A glutamate at the end of a helix, between a serine and a short glycine-arginine loop, marks the site on the mRNA interferase MqsR addressed here by a nanobody. MqsR is a bacterial toxin that cleaves RNA. All structures and binding effects described below are computed, and none has been measured.

Target sequence: MEKNKPHCPLQRVKELISEGRFNMTKTATASAAALDFTEEAVMQELLALNRGEFYKSMTTYNNHKVWQDVYRHASAVGMLYVKLTVIEDVLLVSFKELKNDLS

Starting nanobody: QVQLQESGGGLVQPGGSLRLSCSASGSIFSLRAMGWYRQALGKQRELVANILDNGIIYYIDSVKGRFTISRDNAKNMVYLQMNSLKPEDTAVYFCNALLRVEGGPARVNEYWGQGTQVTVSS

Here is the predicted structure of the unmutated complex.
């Protein structure tokens, strides 16, 4: 399922990150490292997200109750596909180069 | 386990200053963040200032330029220097600490102090 509004307001995402309530999946960690991002650099990019970069919110095929917010983020290294969810903490699910066919 | 002890609260006049201190003791191996929250009467607790293990510092807009958070890793202390205090800064101030769980992305463990009252009044 998809929707055109963030499931978690960006201001709340940034508040949680500022509190240190931030985790990354193994996949997001590996992708960020391949782009030479430290955790601090990843967190700074997330704190620099703006509302105009929001793309969509989506659920996974396997779990229609968990929403993930997707941003197409302009960074110094190019356009990034950023996918995150908020349960209690921010969980970064994807952090990788934006390619034409990424959903 | 981590124990947090605040000190430095009190009554001050508008424009005055206070320095809050928080000592952390116990199993302090992977502190993710230390910071200060406040709760005014009838309001929800809000983050005031936070300092992360990777050097990221955050302040809410209403205290920027007036409050300074700092950390002494050798003493496991965090400080909040509060200058130019205003009546709206009146609240109970709580020290907060988050510990990383070793071994990749995992939940942080959260610890709270008992709080110290700050009252800004004539």
């Amino acid at each position: 399922m998809e929707k055109n509004k963030p499931h978690c307001p960006l201001q709340r995402v940034k508040e949680l990150i500022s509190e240190g309530r931030f985790n990354m999946t193994k996949t997001a960690t590996a992708s960020a490292a391949a782009l030479d991002f430290t955790e601090e650099a990843v967190m700074q990019e997330l704190l620099a997200l703006n509302r105009g970069e929001f793309y969509k919110s989506m659920t996974t095929y396997n779990n229609h109750k968990v929403w993930q917010d997707v941003y197409r983020h302009a960074s110094a290294v190019g356009m990034l596909y950023v996918k995150l969810t908020v349960i209690e903490d921010v969980l970064l699910v994807s952090f990788k180069e934006l390619k034409n066919d990424l959903s | 386990q981590v124990q947090l002890q605040e000190s430095g609260g009190g009554l001050v006049q508008p424009g005055g200053s206070l320095r809050l201190s928080c000592s952390a003791s116990g199993s302090i191996f992977s502190l993710r963040a230390m910071g200060w929250y406040r709760q005014a009467l009838g309001k929800q607790r809000e983050l005031v200032a936070n300092i992360l293990d990777n050097g990221i510092i955050y302040y809410i807009d209403s205290v920027k330029g007036r409050f300074t958070i700092s950390r002494d890793n050798a003493k496991n202390m965090v400080y909040l220097q509060m200058n130019s205090l205003k009546p709206e800064d009146t609240a109970v101030y709580f020290c907060n600490a988050l510990l990383r769980v070793e071994g990749g992305p995992a939940r942080v463990n959260e610890y709270w102090g008992q709080g110290t009252q700050v009252t800004v009044s004539s």

Residues are numbered sequentially along each chain, without an antibody numbering scheme. Every substitution is in the binder, and each variant is built on and compared with the running best, initially the starting nanobody.

F29S replaces a CDR1 phenylalanine that has no consistent contact with the target. Predicted affinity is essentially unchanged, and the substitution is not retained. Ser29 makes no lasting contact either, which suggests that the position lies outside the interface.

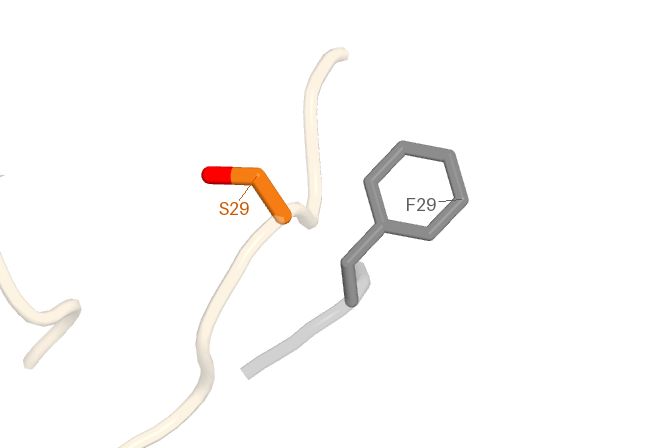
F29S is shown with the old side chain in gray and the new one in orange; target residues, blue in close-ups, are too distant to appear here. Only one of the repeated predictions is pictured each time, with dashes for its possible hydrogen bonds; the description keeps to bonds found in a majority of the models.

N54R alters a CDR2 asparagine that hydrogen-bonds to target Glu39 and rests against Glu40. Predicted affinity falls sharply. The variant cannot be placed reliably on the target. Although a positive charge seems suited to two glutamates, arginine may be too long for the space beside them.

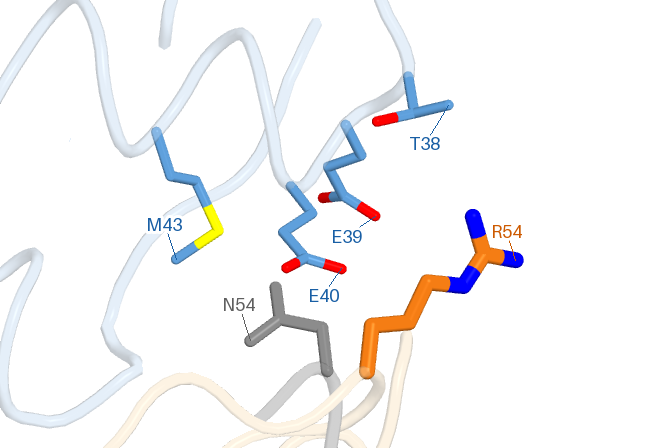
N54R is shown with target Thr38, Glu39, Glu40 and Met43.

R32Y replaces a CDR1 arginine that forms a salt bridge with target Glu39, hydrogen-bonds to the Gly20 backbone and lies against Met43. The result is a large fall in predicted affinity, with no dependable binding geometry. Tyrosine cannot supply the charge, and its rigid ring probably fits poorly where a flexible chain lay.

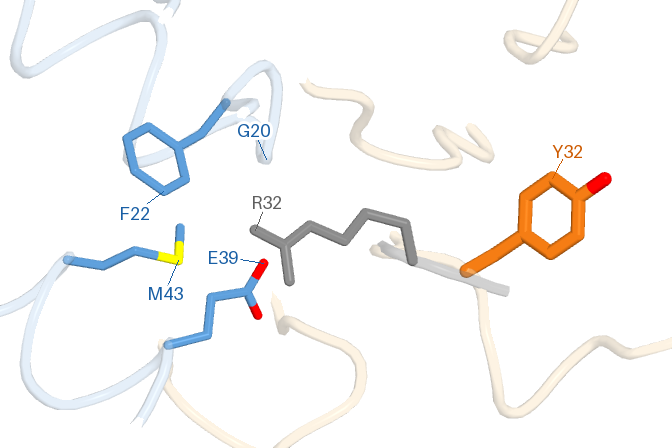
R32Y is overlaid on the earlier complex beside target Gly20, Phe22, Glu39 and Met43.

In CDR3, L98M changes a leucine that contacts target Gly20 and Arg21. Predicted affinity rises substantially, and this variant becomes the running best. Met98 lies against target Glu19, and the nanobody shifts. In its framework, Tyr37 gains a hydrogen bond to target Glu19 and Leu47 meets target Glu15. Binder Arg32 gives up its three earlier interactions and simply rests on Gly20. Unbranched, flexible methionine plausibly lets the framework settle against the helix carrying Glu15 and Glu19.

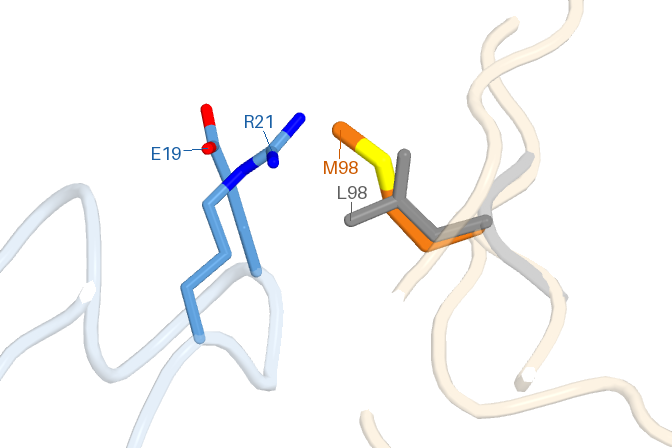
L98M is shown with target Glu19 and Arg21, with the old binder superposed on the new arrangement.

N50D+Y58G changes two CDR2 residues. Asn50 touches target Ser18 and hydrogen-bonds to both its backbone and its side chain, while Tyr58 covers target Lys14, Ser18 and Leu47. Predicted affinity falls steeply, and no well-defined complex emerges. Aspartate lacks the amide hydrogen-bond donor and glycine removes the ring, but their separate costs cannot be assigned.

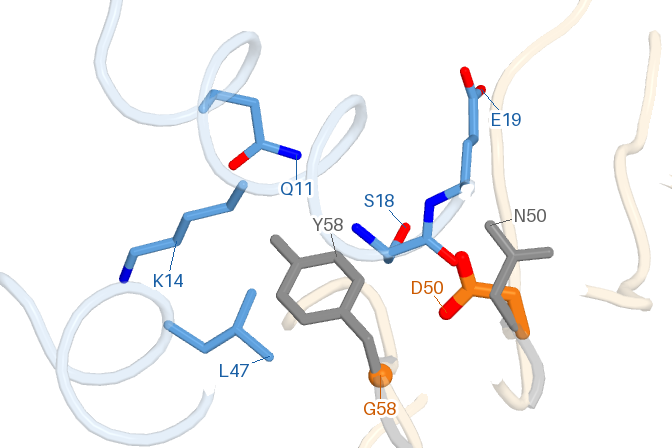
N50D+Y58G is overlaid on the earlier complex near target Gln11, Lys14, Ser18, Glu19 and Leu47.

Y58H puts a smaller ring in place of the tyrosine spanning target Lys14, Ser18 and Leu47. Predicted affinity falls. His58 reaches only Ser18, and the nanobody moves: its Tyr37 exchanges target Glu19 for Arg21, its Leu47 leaves Glu15, and its Asn50 loses the Ser18 backbone bond. New links from binder Arg32 to target Glu39 and the Phe22 backbone apparently do not compensate for the weaker hold on the helix.

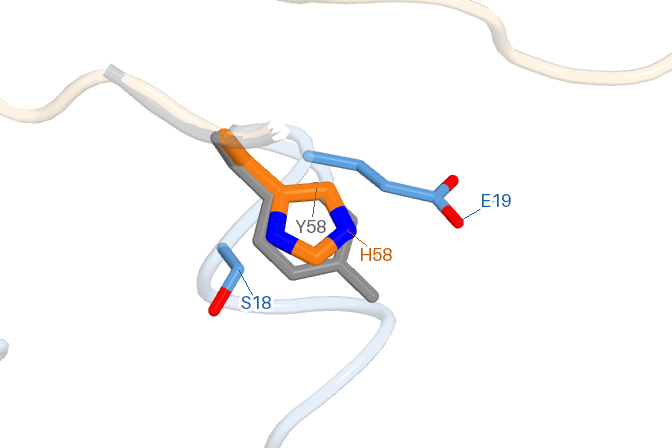
Y58H is shown with target Ser18 and Glu19, with the old binder superposed on the new arrangement.

N54H+R107G alters two residues with little contact in the running best: Asn54 grazes target Glu40 and Met43, and Arg107 in CDR3 grazes target Asp89. Predicted affinity falls by a wide margin, and the binder's placement becomes uncertain. Such light contacts do not explain the loss, and neither substitution can be singled out.

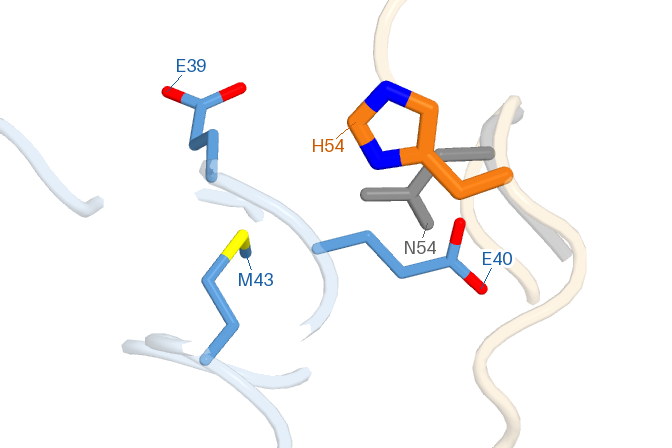
N54H is shown beside target Glu39, Glu40 and Met43.

Y58Q substitutes a flexible amide for the ring lying across target Lys14, Ser18 and Leu47. A large fall in predicted affinity follows, without a reliable model of the complex. Glutamine can form hydrogen bonds, but it presumably lacks the broad, flat surface needed to cover this patch.

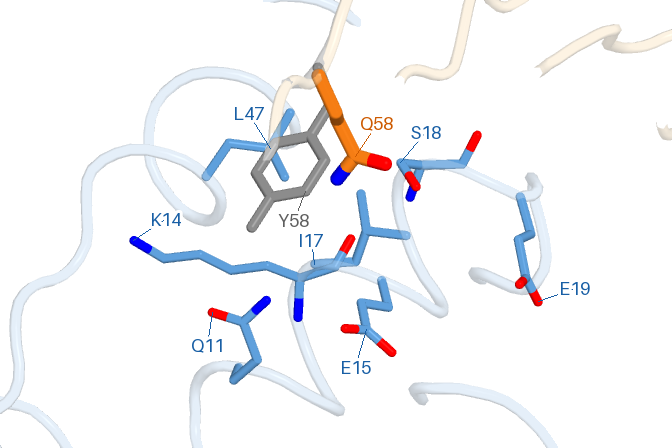
Y58Q is overlaid on the earlier complex among target residues including Lys14, Ser18 and Leu47.

M98K places a positive charge where methionine contacts target Glu19. Predicted affinity falls. Lys98 still lies against Glu19 but forms no salt bridge, and binder Ala106 loses its contact with target Phe22. A likely cost is the partial removal of water from a charged group that gains no direct partner.

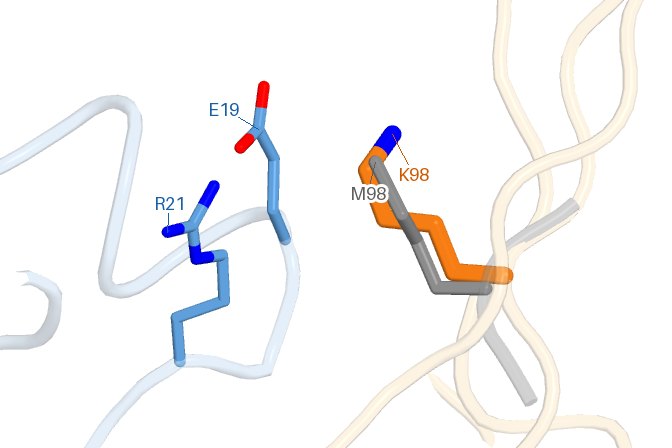
M98K is shown with target Glu19 and Arg21.

N54D converts the amide that brushes target Glu40 and Met43 into a carboxylate of similar size. Predicted affinity falls markedly. The nanobody adopts a different orientation, in which Asp54 has no stable contact. Repulsion from target Glu39 and Glu40 is plausible, although the earlier arginine result suggests that the position needs more than charge complementarity, perhaps a compact, neutral side chain.

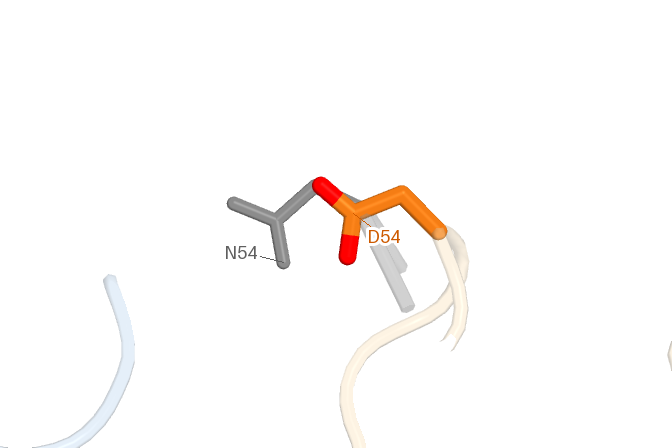
N54D is shown with the old binder superposed on the new arrangement and no target residue near enough to draw.

A33R lengthens a CDR1 alanine that only skims target Ser18 and Glu19. Here predicted affinity falls. Arg33 contacts Glu19 and hydrogen-bonds to its backbone, and the binder shifts, with gains for its Arg32 at target Gly20 and Glu39 and its Leu52 at Gly20. However, binder Tyr37 loses its bond to Glu19, Asn50 its bond to the Ser18 backbone, and Leu47 its contact with Glu15. The added bulk appears to lever the framework off the helix.

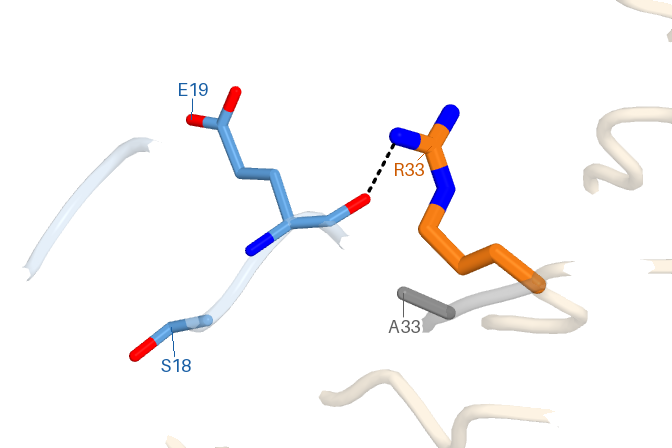
A33R is shown with target Ser18 and Glu19.

N50L exchanges the asparagine that bonds twice to target Ser18 for a nonpolar residue of comparable size. Predicted affinity falls sharply, and no trustworthy arrangement is found. Leucine can make neither hydrogen bond, so it would probably cover the polar groups of Ser18 without satisfying them.

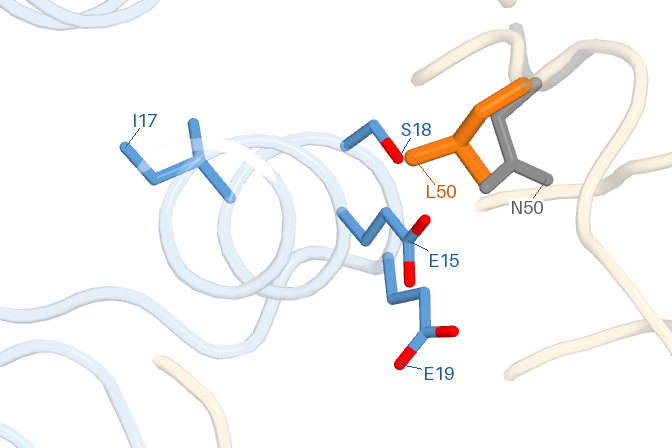
N50L is overlaid on the earlier complex beside target Glu15, Ile17, Ser18 and Glu19.

Y58V introduces a short, branched side chain where tyrosine meets target Lys14, Ser18 and Leu47. The fall in predicted affinity is large. Val58 touches only Ser18, and the shifted binder loses the Tyr37 bond to target Glu19, the Asn50 bond to the Ser18 side chain and the framework contact with Glu15. Binder Arg32 recovers its original interactions. Together with histidine and glutamine, valine suggests that this position needs a large ring.

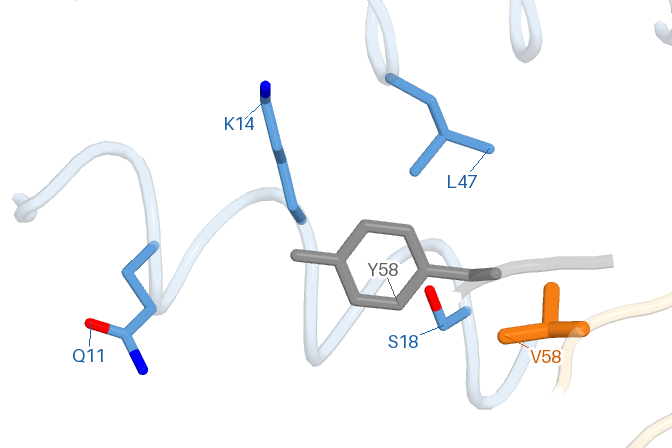
Y58V is shown with target Gln11, Lys14, Ser18 and Leu47.

A33V+R107H modifies the alanine that skims target Ser18 and Glu19 and the arginine that brushes target Asp89. Predicted affinity falls steeply. Val33 rests against Glu19, while His107 has no persistent partner. Binder Arg32 leaves target Gly20, and binder Ala106 leaves target Phe22 and Asp89. Crowding at position 33, loosening of CDR3 or both could be responsible.

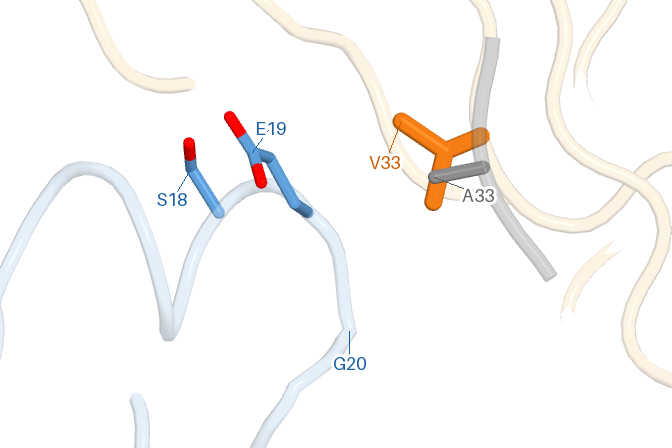
A33V is shown with target Ser18, Glu19 and Gly20.

R32P+N54Y replaces the arginine resting on target Gly20 and the asparagine lightly touching target Glu40 and Met43. Predicted affinity falls far below that of the running best, and the binding mode is unresolved. Proline may distort the CDR1 backbone and tyrosine may crowd the neighboring target helix, but the variant does not separate these effects.

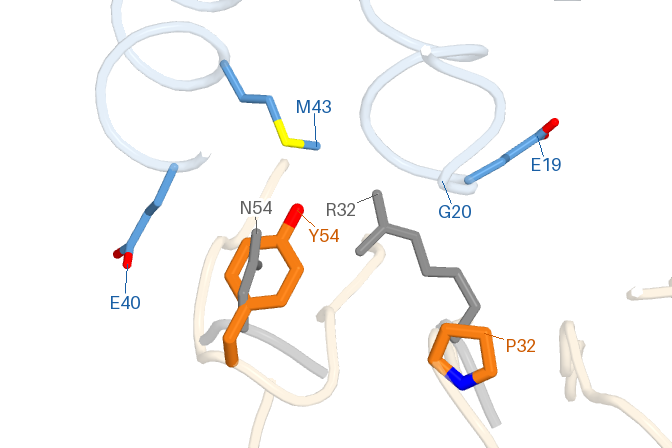
R32P+N54Y is overlaid on the earlier complex near target Glu19, Gly20, Glu40 and Met43.

F29S+A106G pairs the change at the noncontacting Phe29 with removal of a CDR3 methyl group, at an alanine that touches target Arg21, Phe22 and Asp89. Predicted affinity rises, and both substitutions join L98M in the running best. Ser29 still has no steady contact, whereas Gly106 forms a main-chain hydrogen bond with the backbone of target Phe22. Because F29S alone is neutral in the starting nanobody, A106G is the likelier cause. Glycine's small size and flexibility may let the loop approach the target strand.

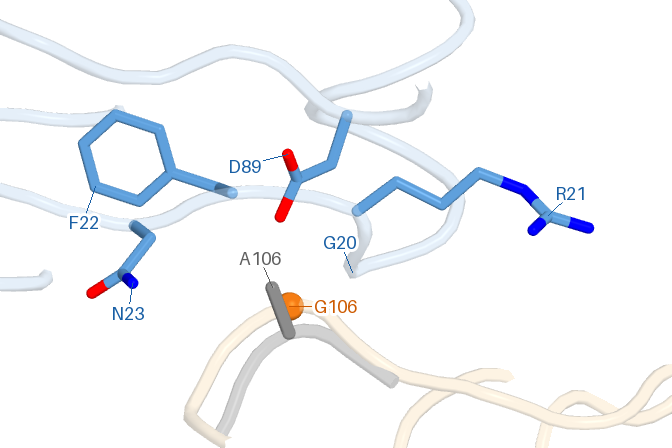
A106G is shown with target Gly20, Arg21, Phe22, Asn23 and Asp89.

M98G removes the side chain lying against target Glu19. Predicted affinity falls greatly. Gly98 makes no stable contact, and binder Glu110 now sits near the like-charged Glu19. Further along CDR3, Pro105 leaves target Asn23 and Gly106 loses its bond to target Phe22. Methionine therefore seems to support the loop's position as well as filling space at the interface.

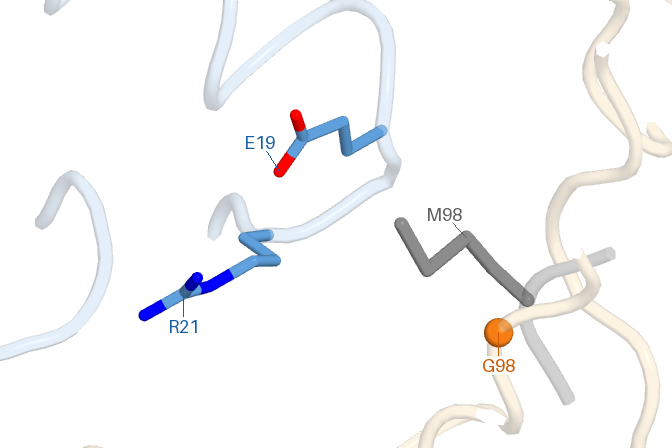
M98G is shown with target Glu19 and Arg21.

R32D+N54F changes Arg32, which in the running best contacts target Gly20 and forms a salt bridge with Glu39, and Asn54, which rests against target Glu40. Predicted affinity falls sharply, leaving no convincing placement of the binder. Aspartate would likely repel Glu39, and phenylalanine brings nonpolar bulk to an acidic patch, although neither effect is isolated.

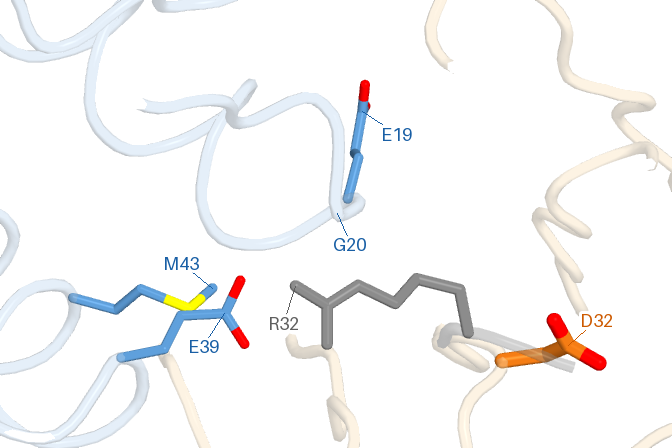
R32D is overlaid on the earlier complex beside target Glu19, Gly20, Glu39 and Met43.

The best design overall is F29S+L98M+A106G. Its predicted affinity is far above that of the starting nanobody, and its interface is modelled with confidence.

Final sequence: QVQLQESGGGLVQPGGSLRLSCSASGSISSLRAMGWYRQALGKQRELVANILDNGIIYYIDSVKGRFTISRDNAKNMVYLQMNSLKPEDTAVYFCNAMLRVEGGPGRVNEYWGQGTQVTVSS

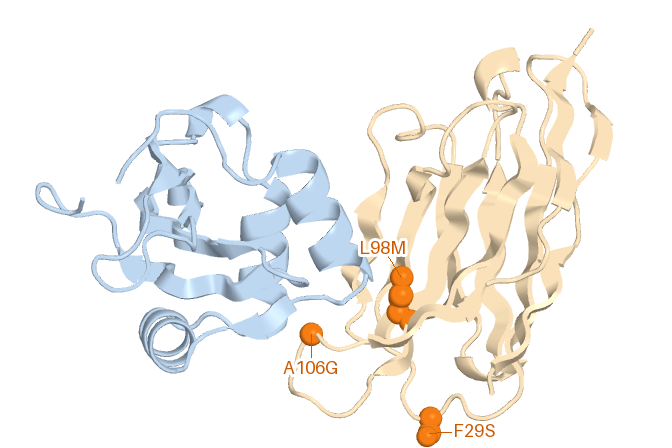
The whole final complex is shown with the target in pale blue, the binder in pale orange and the side chains that differ from the start as orange spheres.

The predictions favor a binder seated closely on the target helix that carries Ser18 and Glu19. On the binder, this calls for a hydrogen-bonding amide at position 50, a broad aromatic ring at 58, a small residue at 33 and a flexible, uncharged methionine at 98, with framework Tyr37 and Leu47 reaching target Glu19 and Glu15. In CDR3, glycine at 106 appears to permit backbone pairing with target Phe22. Binder Arg107 and Glu110 add salt bridges to target Glu88 and Arg21, respectively, although neither is tested alone. Facing target Glu39 and Glu40, arginine at binder position 32 and asparagine at 54 are preferred in every comparison made.

The predictions disfavor shrinking binder position 58, making 50 nonpolar, enlarging 33, placing either charge at 54, and using lysine or glycine at 98. A charge opposite to a nearby target residue is not sufficient for a predicted gain, and variants that add contacts at Glu39 while giving up those at Glu15, Ser18 and Glu19 consistently have lower predicted affinity.